Biochemist: One residue stands out at this site: an aspartate in a strand, with a histidine, a proline and several greasy side chains close by. The target is a lipoprotein from Paenibacillus, and the binder is a nanobody. Here are the sequences, both numbered sequentially from the first residue shown.

Target: MKKYGLMLGMLLILILSACSQKEELPPYADSLTGSSEVLIRQEEASRTITDEQELSAMIAILNQGKSIEVPEEAQGINPATAKEAVLMHFPKVDLVYIGDGHVLSGLDGTYYEVPQDIEDYLKVK

Starting nanobody: QVQLVESGGALVQPGGSLRLSCAASGFTLSNQYVRWYRQAPGKEREWVAGMYLGKGSTSYEDSVKGRFTISRDDARNTVYLQMNSLKPEDTAVYYCNVSDYAFYWGQGTQVTVSS

Co-folded model of the target and the binder:
Amino acid sequence: MKKYGLMLGMLLILILSACSQKEELPPYADSLTGSSEVLIRQEEASRTITDEQELSAMIAILNQGKSIEVPEEAQGINPATAKEAVLMHFPKVDLVYIGDGHVLSGLDGTYYEVPQDIEDYLKVK
Amino acid sequence: QVQLVESGGALVQPGGSLRLSCAASGFTLSNQYVRWYRQAPGKEREWVAGMYLGKGSTSYEDSVKGRFTISRDDARNTVYLQMNSLKPEDTAVYYCNVSDYAFYWGQGTQVTVSS
Repeated sequence: MKKYGLMLGMLLILILSACSQKEELPPYADSLTGSSEVLIRQEEASRTITDEQELSAMIAILNQGKSIEVPEEAQGINPATAKEAVLMHFPKVDLVYIGDGHVLSGLDGTYYEVPQDIEDYLKVK
Repeated sequence: QVQLVESGGALVQPGGSLRLSCAASGFTLSNQYVRWYRQAPGKEREWVAGMYLGKGSTSYEDSVKGRFTISRDDARNTVYLQMNSLKPEDTAVYYCNVSDYAFYWGQGTQVTVSS
């Protein structure tokens, strides 16, 4: 086999792997599907989102989550009780925003990174 | 010490009723989102019902609507799942979960619906 044939074969394998690895949804995505509302809570303040377009946009951002190691700011504490945490109470699952695009999933206790655009939906006032 | 203890599971006949309890200690359930999940053998854990204790709002999975009711007793720091008209497909281990400790799971309580 010529050198170029081997390189092409490795390139095809990588391409096929990339195509077959199209954005896999995070494990919590099924729990977000069909949500008619989300209760956003920070400390004593809360807001309920029921607008279908707003919910769909919010869920689309959350569904881009990629698992990460425990963020430095979350180590040794319960981030769900932190003053800065924003809780997203979906009907089937809680997600906790801890800043910088970092989300803790109540489904499995795993941390995810999502686009920081999610912050556009997390104001309770 | 934070604990969530599920109880009330039993063997019942189809059409029967059970009330499950989720008792919390080490923290107050107020302003928590409390959810019931169930897991049948060989299946993934699935959501059943939820209640936001800040406002008392509730939600239910379609197959249990009208049969199951989630409620609370603040004095006992406890949430309940009243299960009526039980069917064999309701057989599972039932778990409760609270929002501030969402990654914490108790032992569950076994519900078996069989003749």

What holds them together at the outset?

Structural biologist: Everything here is computed: the structures are predicted, and the binding outcomes derive from scores on those interfaces, not from measurement. In the starting model, binder R35 in CDR1 forms a salt bridge with that aspartate, target D94, and hydrogen-bonds to the backbone of F90, P91 and V93. Around it, binder Y33 packs on H89, W47 on P91 and K92, Y52 on L39, and A102 on G106. Binder D100 pairs with target R41.

Biochemist: I hope you don't mind my asking, but does R35W, made together with A102T in CDR3, reduce how well the binder holds onto the target?

Structural biologist: Yes, the predicted hold is much weaker, so the incumbent stays. R35 gives D94 a positive partner, and tryptophan has no charge to offer; I infer that this hurts. The model finds no dependable placement for the variant, so its new contacts can't be read, and A102T may share the blame.

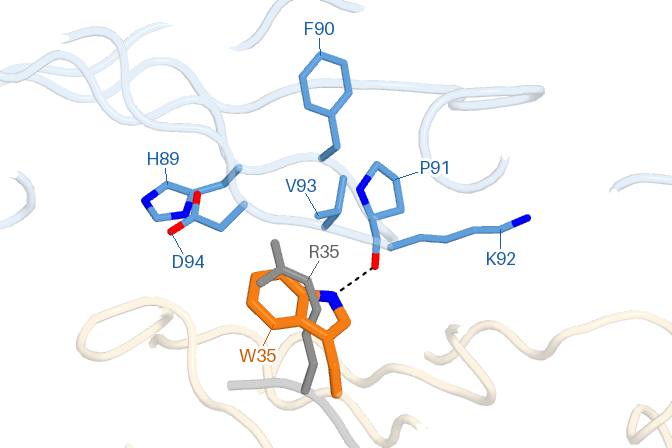
Close-up of R35W, with the old side chain in gray, the new one in orange and target residues H89, F90, P91, K92, V93 and D94 in blue. Throughout, dashed lines are the polar contacts of just the one model drawn; the description keeps to bonds found in a majority of the models.

Biochemist: Tighter or looser binding after R35F alone?

Structural biologist: Looser, by a large predicted margin; the incumbent stays. Phenylalanine is smaller than tryptophan but equally uncharged, so the likely reason is again an unanswered D94. This placement is unreliable too, but here no second change clouds the comparison.

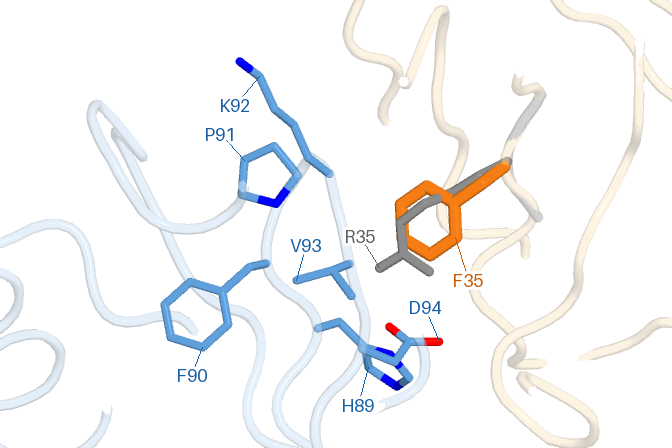
Close-up of R35F laid onto the earlier design's pose, with target residues H89, F90, P91, K92, V93 and D94.

Biochemist: Would Y101F, in CDR3, be considered an affinity-maturing change?

Structural biologist: No, predicted affinity stays flat, and the incumbent is kept. Y101 only brushes target N78, and F101 does the same. Losing a hydroxyl that does little there plausibly costs little. Nearby, binder F103 picks up packing on G109.

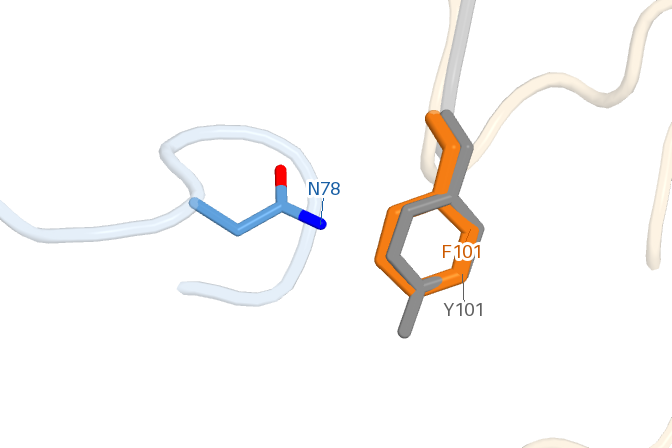
Close-up of Y101F beside target residue N78.

Biochemist: Does the pair Y52F in CDR2 and S99Y in CDR3 reduce the hold?

Structural biologist: Yes, the predicted hold is reduced, and the incumbent stays. Y52 packs on target L39, while the small S99 sits lightly among R41, A80, H89 and D94. A bulky tyrosine at 99 may crowd that spot, but the variant's pose is uncertain and the two changes can't be separated.

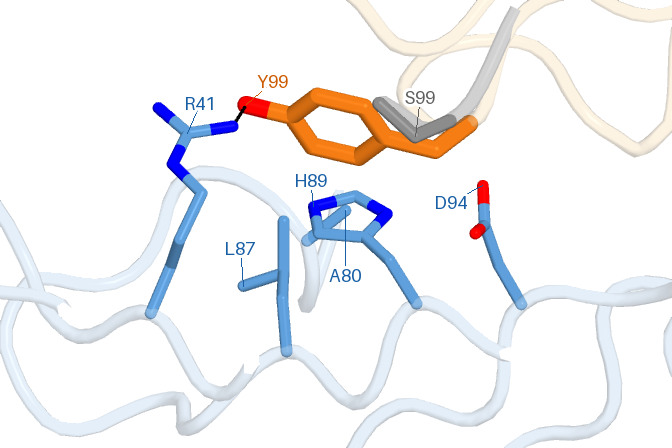
Close-up of S99Y, with target residues R41, A80, L87, H89 and D94.

Biochemist: Tighter or looser after Y33W and A102F?

Structural biologist: Neither, really, in the prediction; the incumbent stays. W33 keeps the packing on H89 and adds P91. F102 reaches well beyond G106, to A80, D94, V96 and L104. Against that, W47 loses its hydrogen bond to the P91 backbone and D100 loses its backbone hydrogen bond to N78. Perhaps the gains and losses offset each other.

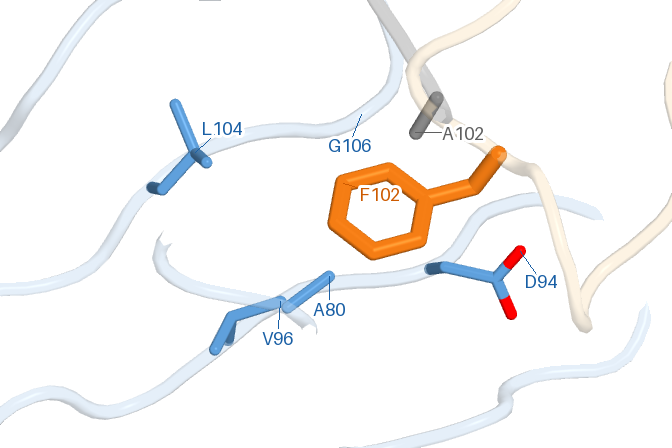
Close-up of A102F, with target residues A80, D94, V96, L104 and G106.

Biochemist: Would Q32E in CDR1 plus Y52N in CDR2 count as affinity-maturing?

Structural biologist: Yes, predicted affinity improves, and this candidate becomes the incumbent. Q32 has no steady contact; E32 packs on L39. Y52 gives up its own packing on L39, and N52 only grazes E37. The whole pose shifts, letting Y33 hydrogen-bond to E37 and pack on P91, which may account for the gain. Which change drives it is unknown.

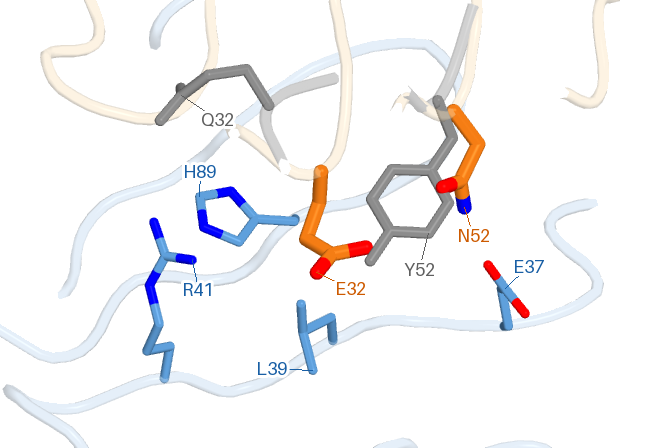
Close-up of Y52N and Q32E, with the old binder laid onto the new pose and target residues E37, L39, R41 and H89.

Biochemist: With E32 and N52 in place, do Y101W and F103Y, both in CDR3, loosen the hold?

Structural biologist: Yes, the predicted hold is reduced, and the incumbent stays. In the shifted pose, F103 packs into a mostly nonpolar patch of A80, V96, L104, S105 and G106. Y103 keeps only L104 from that set and turns to N78 and G109, while W101 packs on N78. The added hydroxyl probably suits the patch less well, though W101 may contribute.

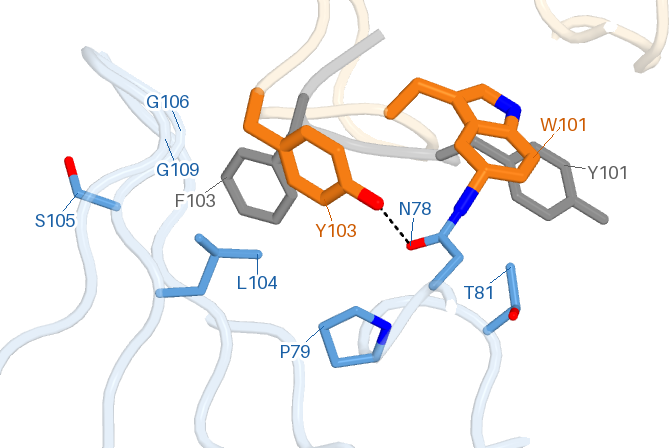
Close-up of F103Y and Y101W, with target residues N78, P79, T81, L104, S105, G106 and G109.

Biochemist: Tighter or looser with F103T alone?

Structural biologist: Looser, the model predicts; the incumbent stays. T103 has no steady contact with the target, so the packing on that patch is gone. A small, partly polar side chain is likely a poor replacement for an aromatic ring there. The pose also shifts.

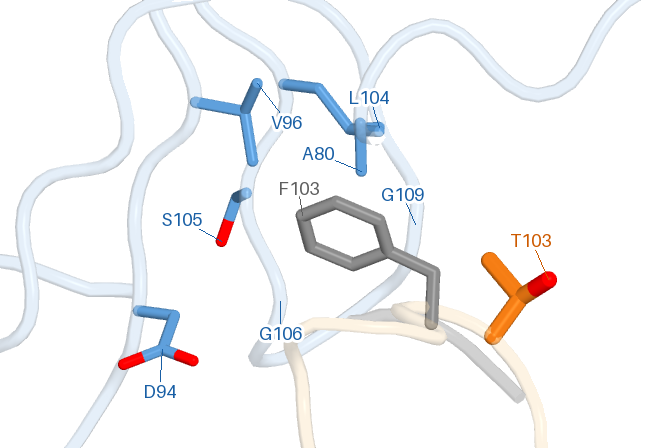
Close-up of F103T, with target residues A80, D94, V96, L104, S105, G106 and G109.

Biochemist: Would Y101F, retried on this newer incumbent, mature affinity?

Structural biologist: Yes, the prediction now favors it, and F101 is carried forward. Neither Y101 nor F101 makes a steady contact with the target, so the contacts don't explain the gain. The same change was neutral on the starting design, so its value seems to depend on the surroundings.

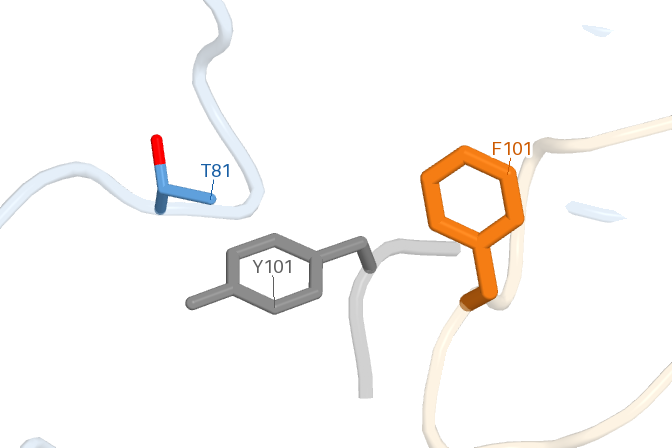
Close-up of Y101F, with target residue T81.

Biochemist: Does V98I, near the start of CDR3, reduce the hold?

Structural biologist: Yes, the predicted hold weakens, and the incumbent keeps V98. V98 merely grazes D94, and I98 has no steady contact. The losses lie elsewhere: E32 leaves L39, A102 leaves D94, and W105 drops its hydrogen bond to the G106 backbone. The slightly larger side chain may disturb the loop.

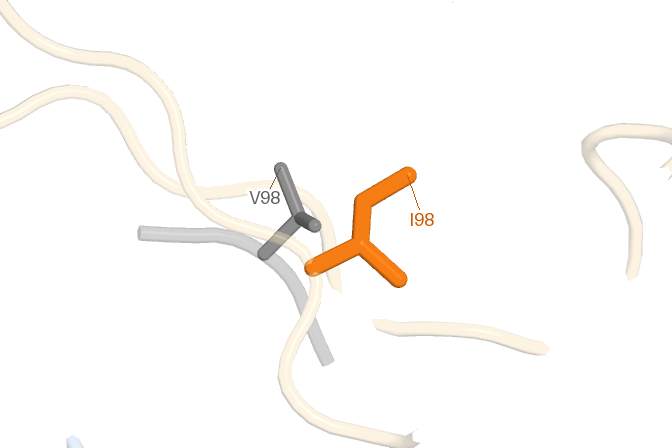
Close-up of V98I, where no target residue is close enough to be drawn.

Biochemist: Tighter or looser after S99N and F103L, both in CDR3?

Structural biologist: Much looser, by prediction; the incumbent stays. N99 still packs on H89 and hydrogen-bonds to it, but S99's hydrogen bond to D94 is lost. L103 keeps only L104 from the patch that F103 covers. Leucine is greasy but lacks the broad aromatic face, which may matter. The pair can't be untangled.

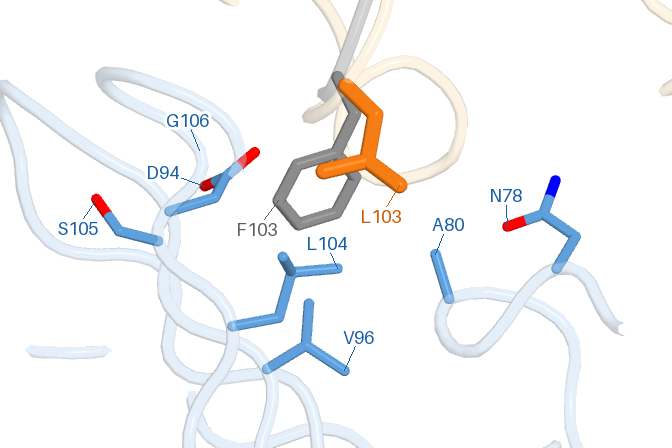
Close-up of F103L, with target residues N78, A80, D94, V96, L104, S105 and G106.

Biochemist: Would Y33K in CDR1 with F103Y in CDR3 be affinity-maturing?

Structural biologist: No, it erodes predicted affinity badly, and the incumbent stays. Y33 hydrogen-bonds to E37 and packs on E37, H89, F90 and P91; K33 only skims F90 and P91. Lysine has no aromatic ring to replace that packing, a likely cost. Y103 again turns toward N78, so it may add to the damage.

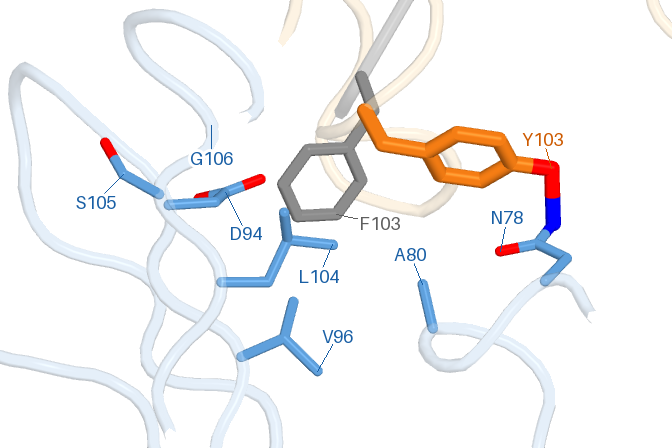
Close-up of F103Y, with target residues N78, A80, D94, V96, L104, S105 and G106.

Biochemist: Does G54P, in CDR2, reduce the hold?

Structural biologist: No, the predicted hold becomes firmer, and P54 joins the incumbent. G54 has no steady contact, whereas P54 packs on L39. A nonpolar side chain meeting a leucine is a plausible source of the gain. The pose shifts as well: Y33 also reaches L39, and W47 regains its hydrogen bond to the P91 backbone.

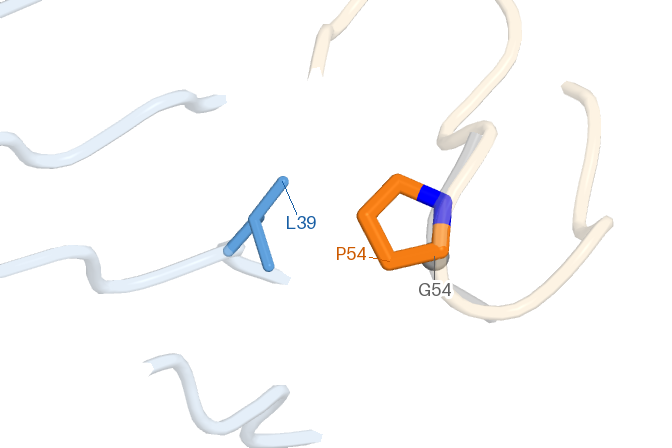
Close-up of G54P, with the old binder laid onto the new pose and target residue L39.

Biochemist: Tighter or looser after Y33K, now paired with S59V in CDR2?

Structural biologist: Much looser in the prediction, so the incumbent stays. Y33 is hydrogen-bonded to E37 and packed on L39, H89 and P91; K33 holds none of these, and the binder adopts a different pose. Losing the aromatic ring again looks costly. S59 only skims P91, and V59 loses even that, so its share is unclear.

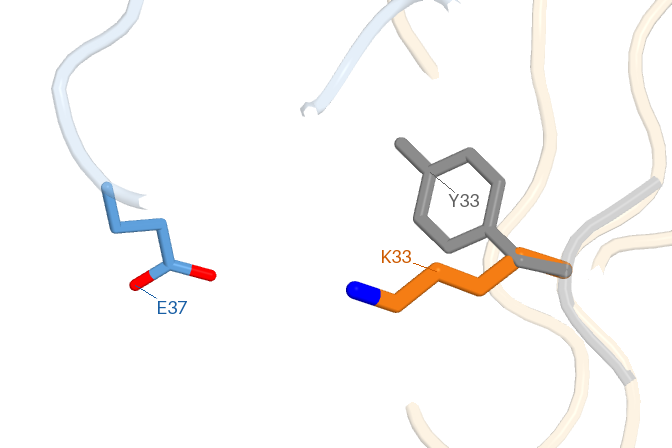
Close-up of Y33K, with the old binder laid onto the new pose and target residue E37.

Biochemist: Would F103G, in CDR3, be considered affinity-maturing?

Structural biologist: Yes, predicted affinity improves, and G103 is carried forward. In the present incumbent F103 no longer touches the target steadily, and neither does G103. So the swap gives up no packing at 103, unlike the earlier replacements. Removing an idle greasy side chain may help, but the contacts don't show how; the one listed change is R35 losing its packing on K92.

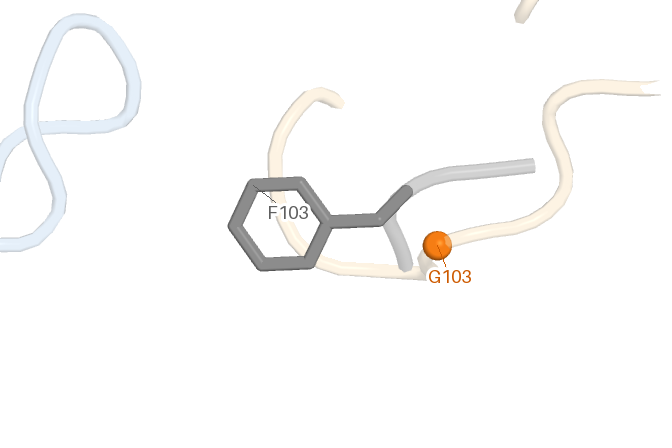
Close-up of F103G, where no target residue is close enough to be drawn.

Biochemist: Does reverting two positions, N52Y in CDR2 and F101Y in CDR3, reduce the hold?

Structural biologist: No, the predicted hold is essentially unaffected, and the incumbent stays. N52 hydrogen-bonds to E37 and T48; Y52 keeps only packing on L39. F101 now fills the patch from A80 to G106, while Y101 just brushes N78. In the shifted pose, R35 and Y37 gain contacts with K92, which may offset those losses.

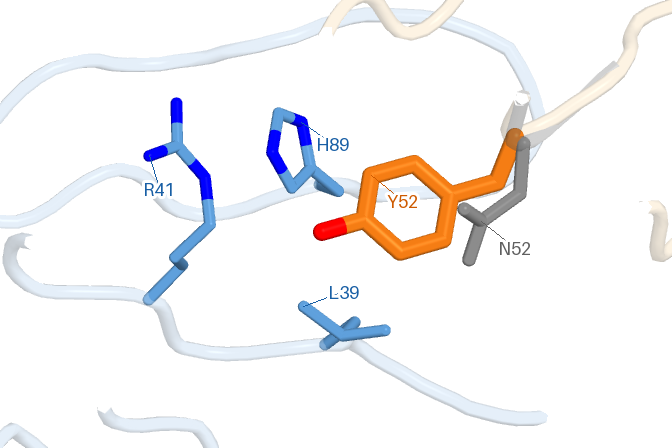
Close-up of N52Y, with the old binder laid onto the new pose and target residues L39, R41 and H89.

Biochemist: Which design stands at the end?

Structural biologist: The incumbent, carrying Q32E, Y52N, G54P, Y101F and F103G. It is predicted to bind far better than the starting design.

Final nanobody: QVQLVESGGALVQPGGSLRLSCAASGFTLSNEYVRWYRQAPGKEREWVAGMNLPKGSTSYEDSVKGRFTISRDDARNTVYLQMNSLKPEDTAVYYCNVSDFAGYWGQGTQVTVSS

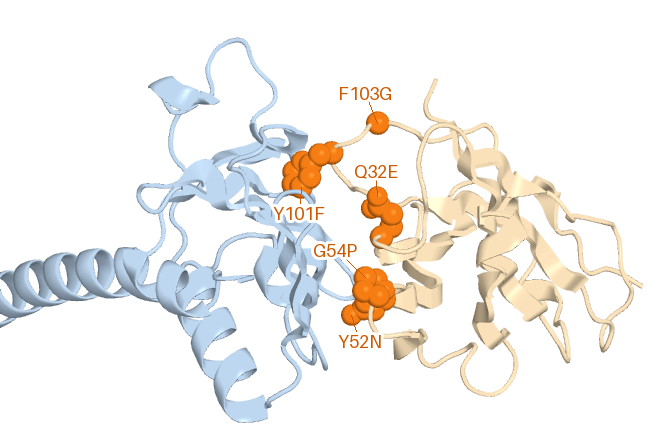
The whole final complex, with the target in pale blue, the binder in pale orange and the side chains that differ from the start as orange spheres.

Biochemist: So what does this target want from a binder?

Structural biologist: The predictions favor a positive charge at binder position 35, where arginine answers D94; both uncharged aromatics tried there fare far worse. Position 33 favors an aromatic residue against H89 and P91. Tyrosine also reaches E37, tryptophan is tolerated alongside A102F, and lysine fares badly twice, each time with a companion change.

Near L39, proline at 54 is favored. E32 forms a salt bridge with R41 in the final model, and N52 bonds to E37 and T48, but those two changes arrived together, and the later return to Y52, paired with F101Y, is neutral.

The patch around A80, V96 and L104 favors an aromatic ring, supplied first by F103 and finally by F101. Position 103 therefore depends on the pose: avoid trimming it while it fills the patch, but glycine is favored once it sits idle. The neutral paired reversion leaves some doubt about how much F101 itself matters.

Keep V98, and be wary of enlarging S99, though its changes were never tested alone. Finally, D100 sits close to D94 in the final model, like charge near like. That is a possible weakness, and no change there has been tried.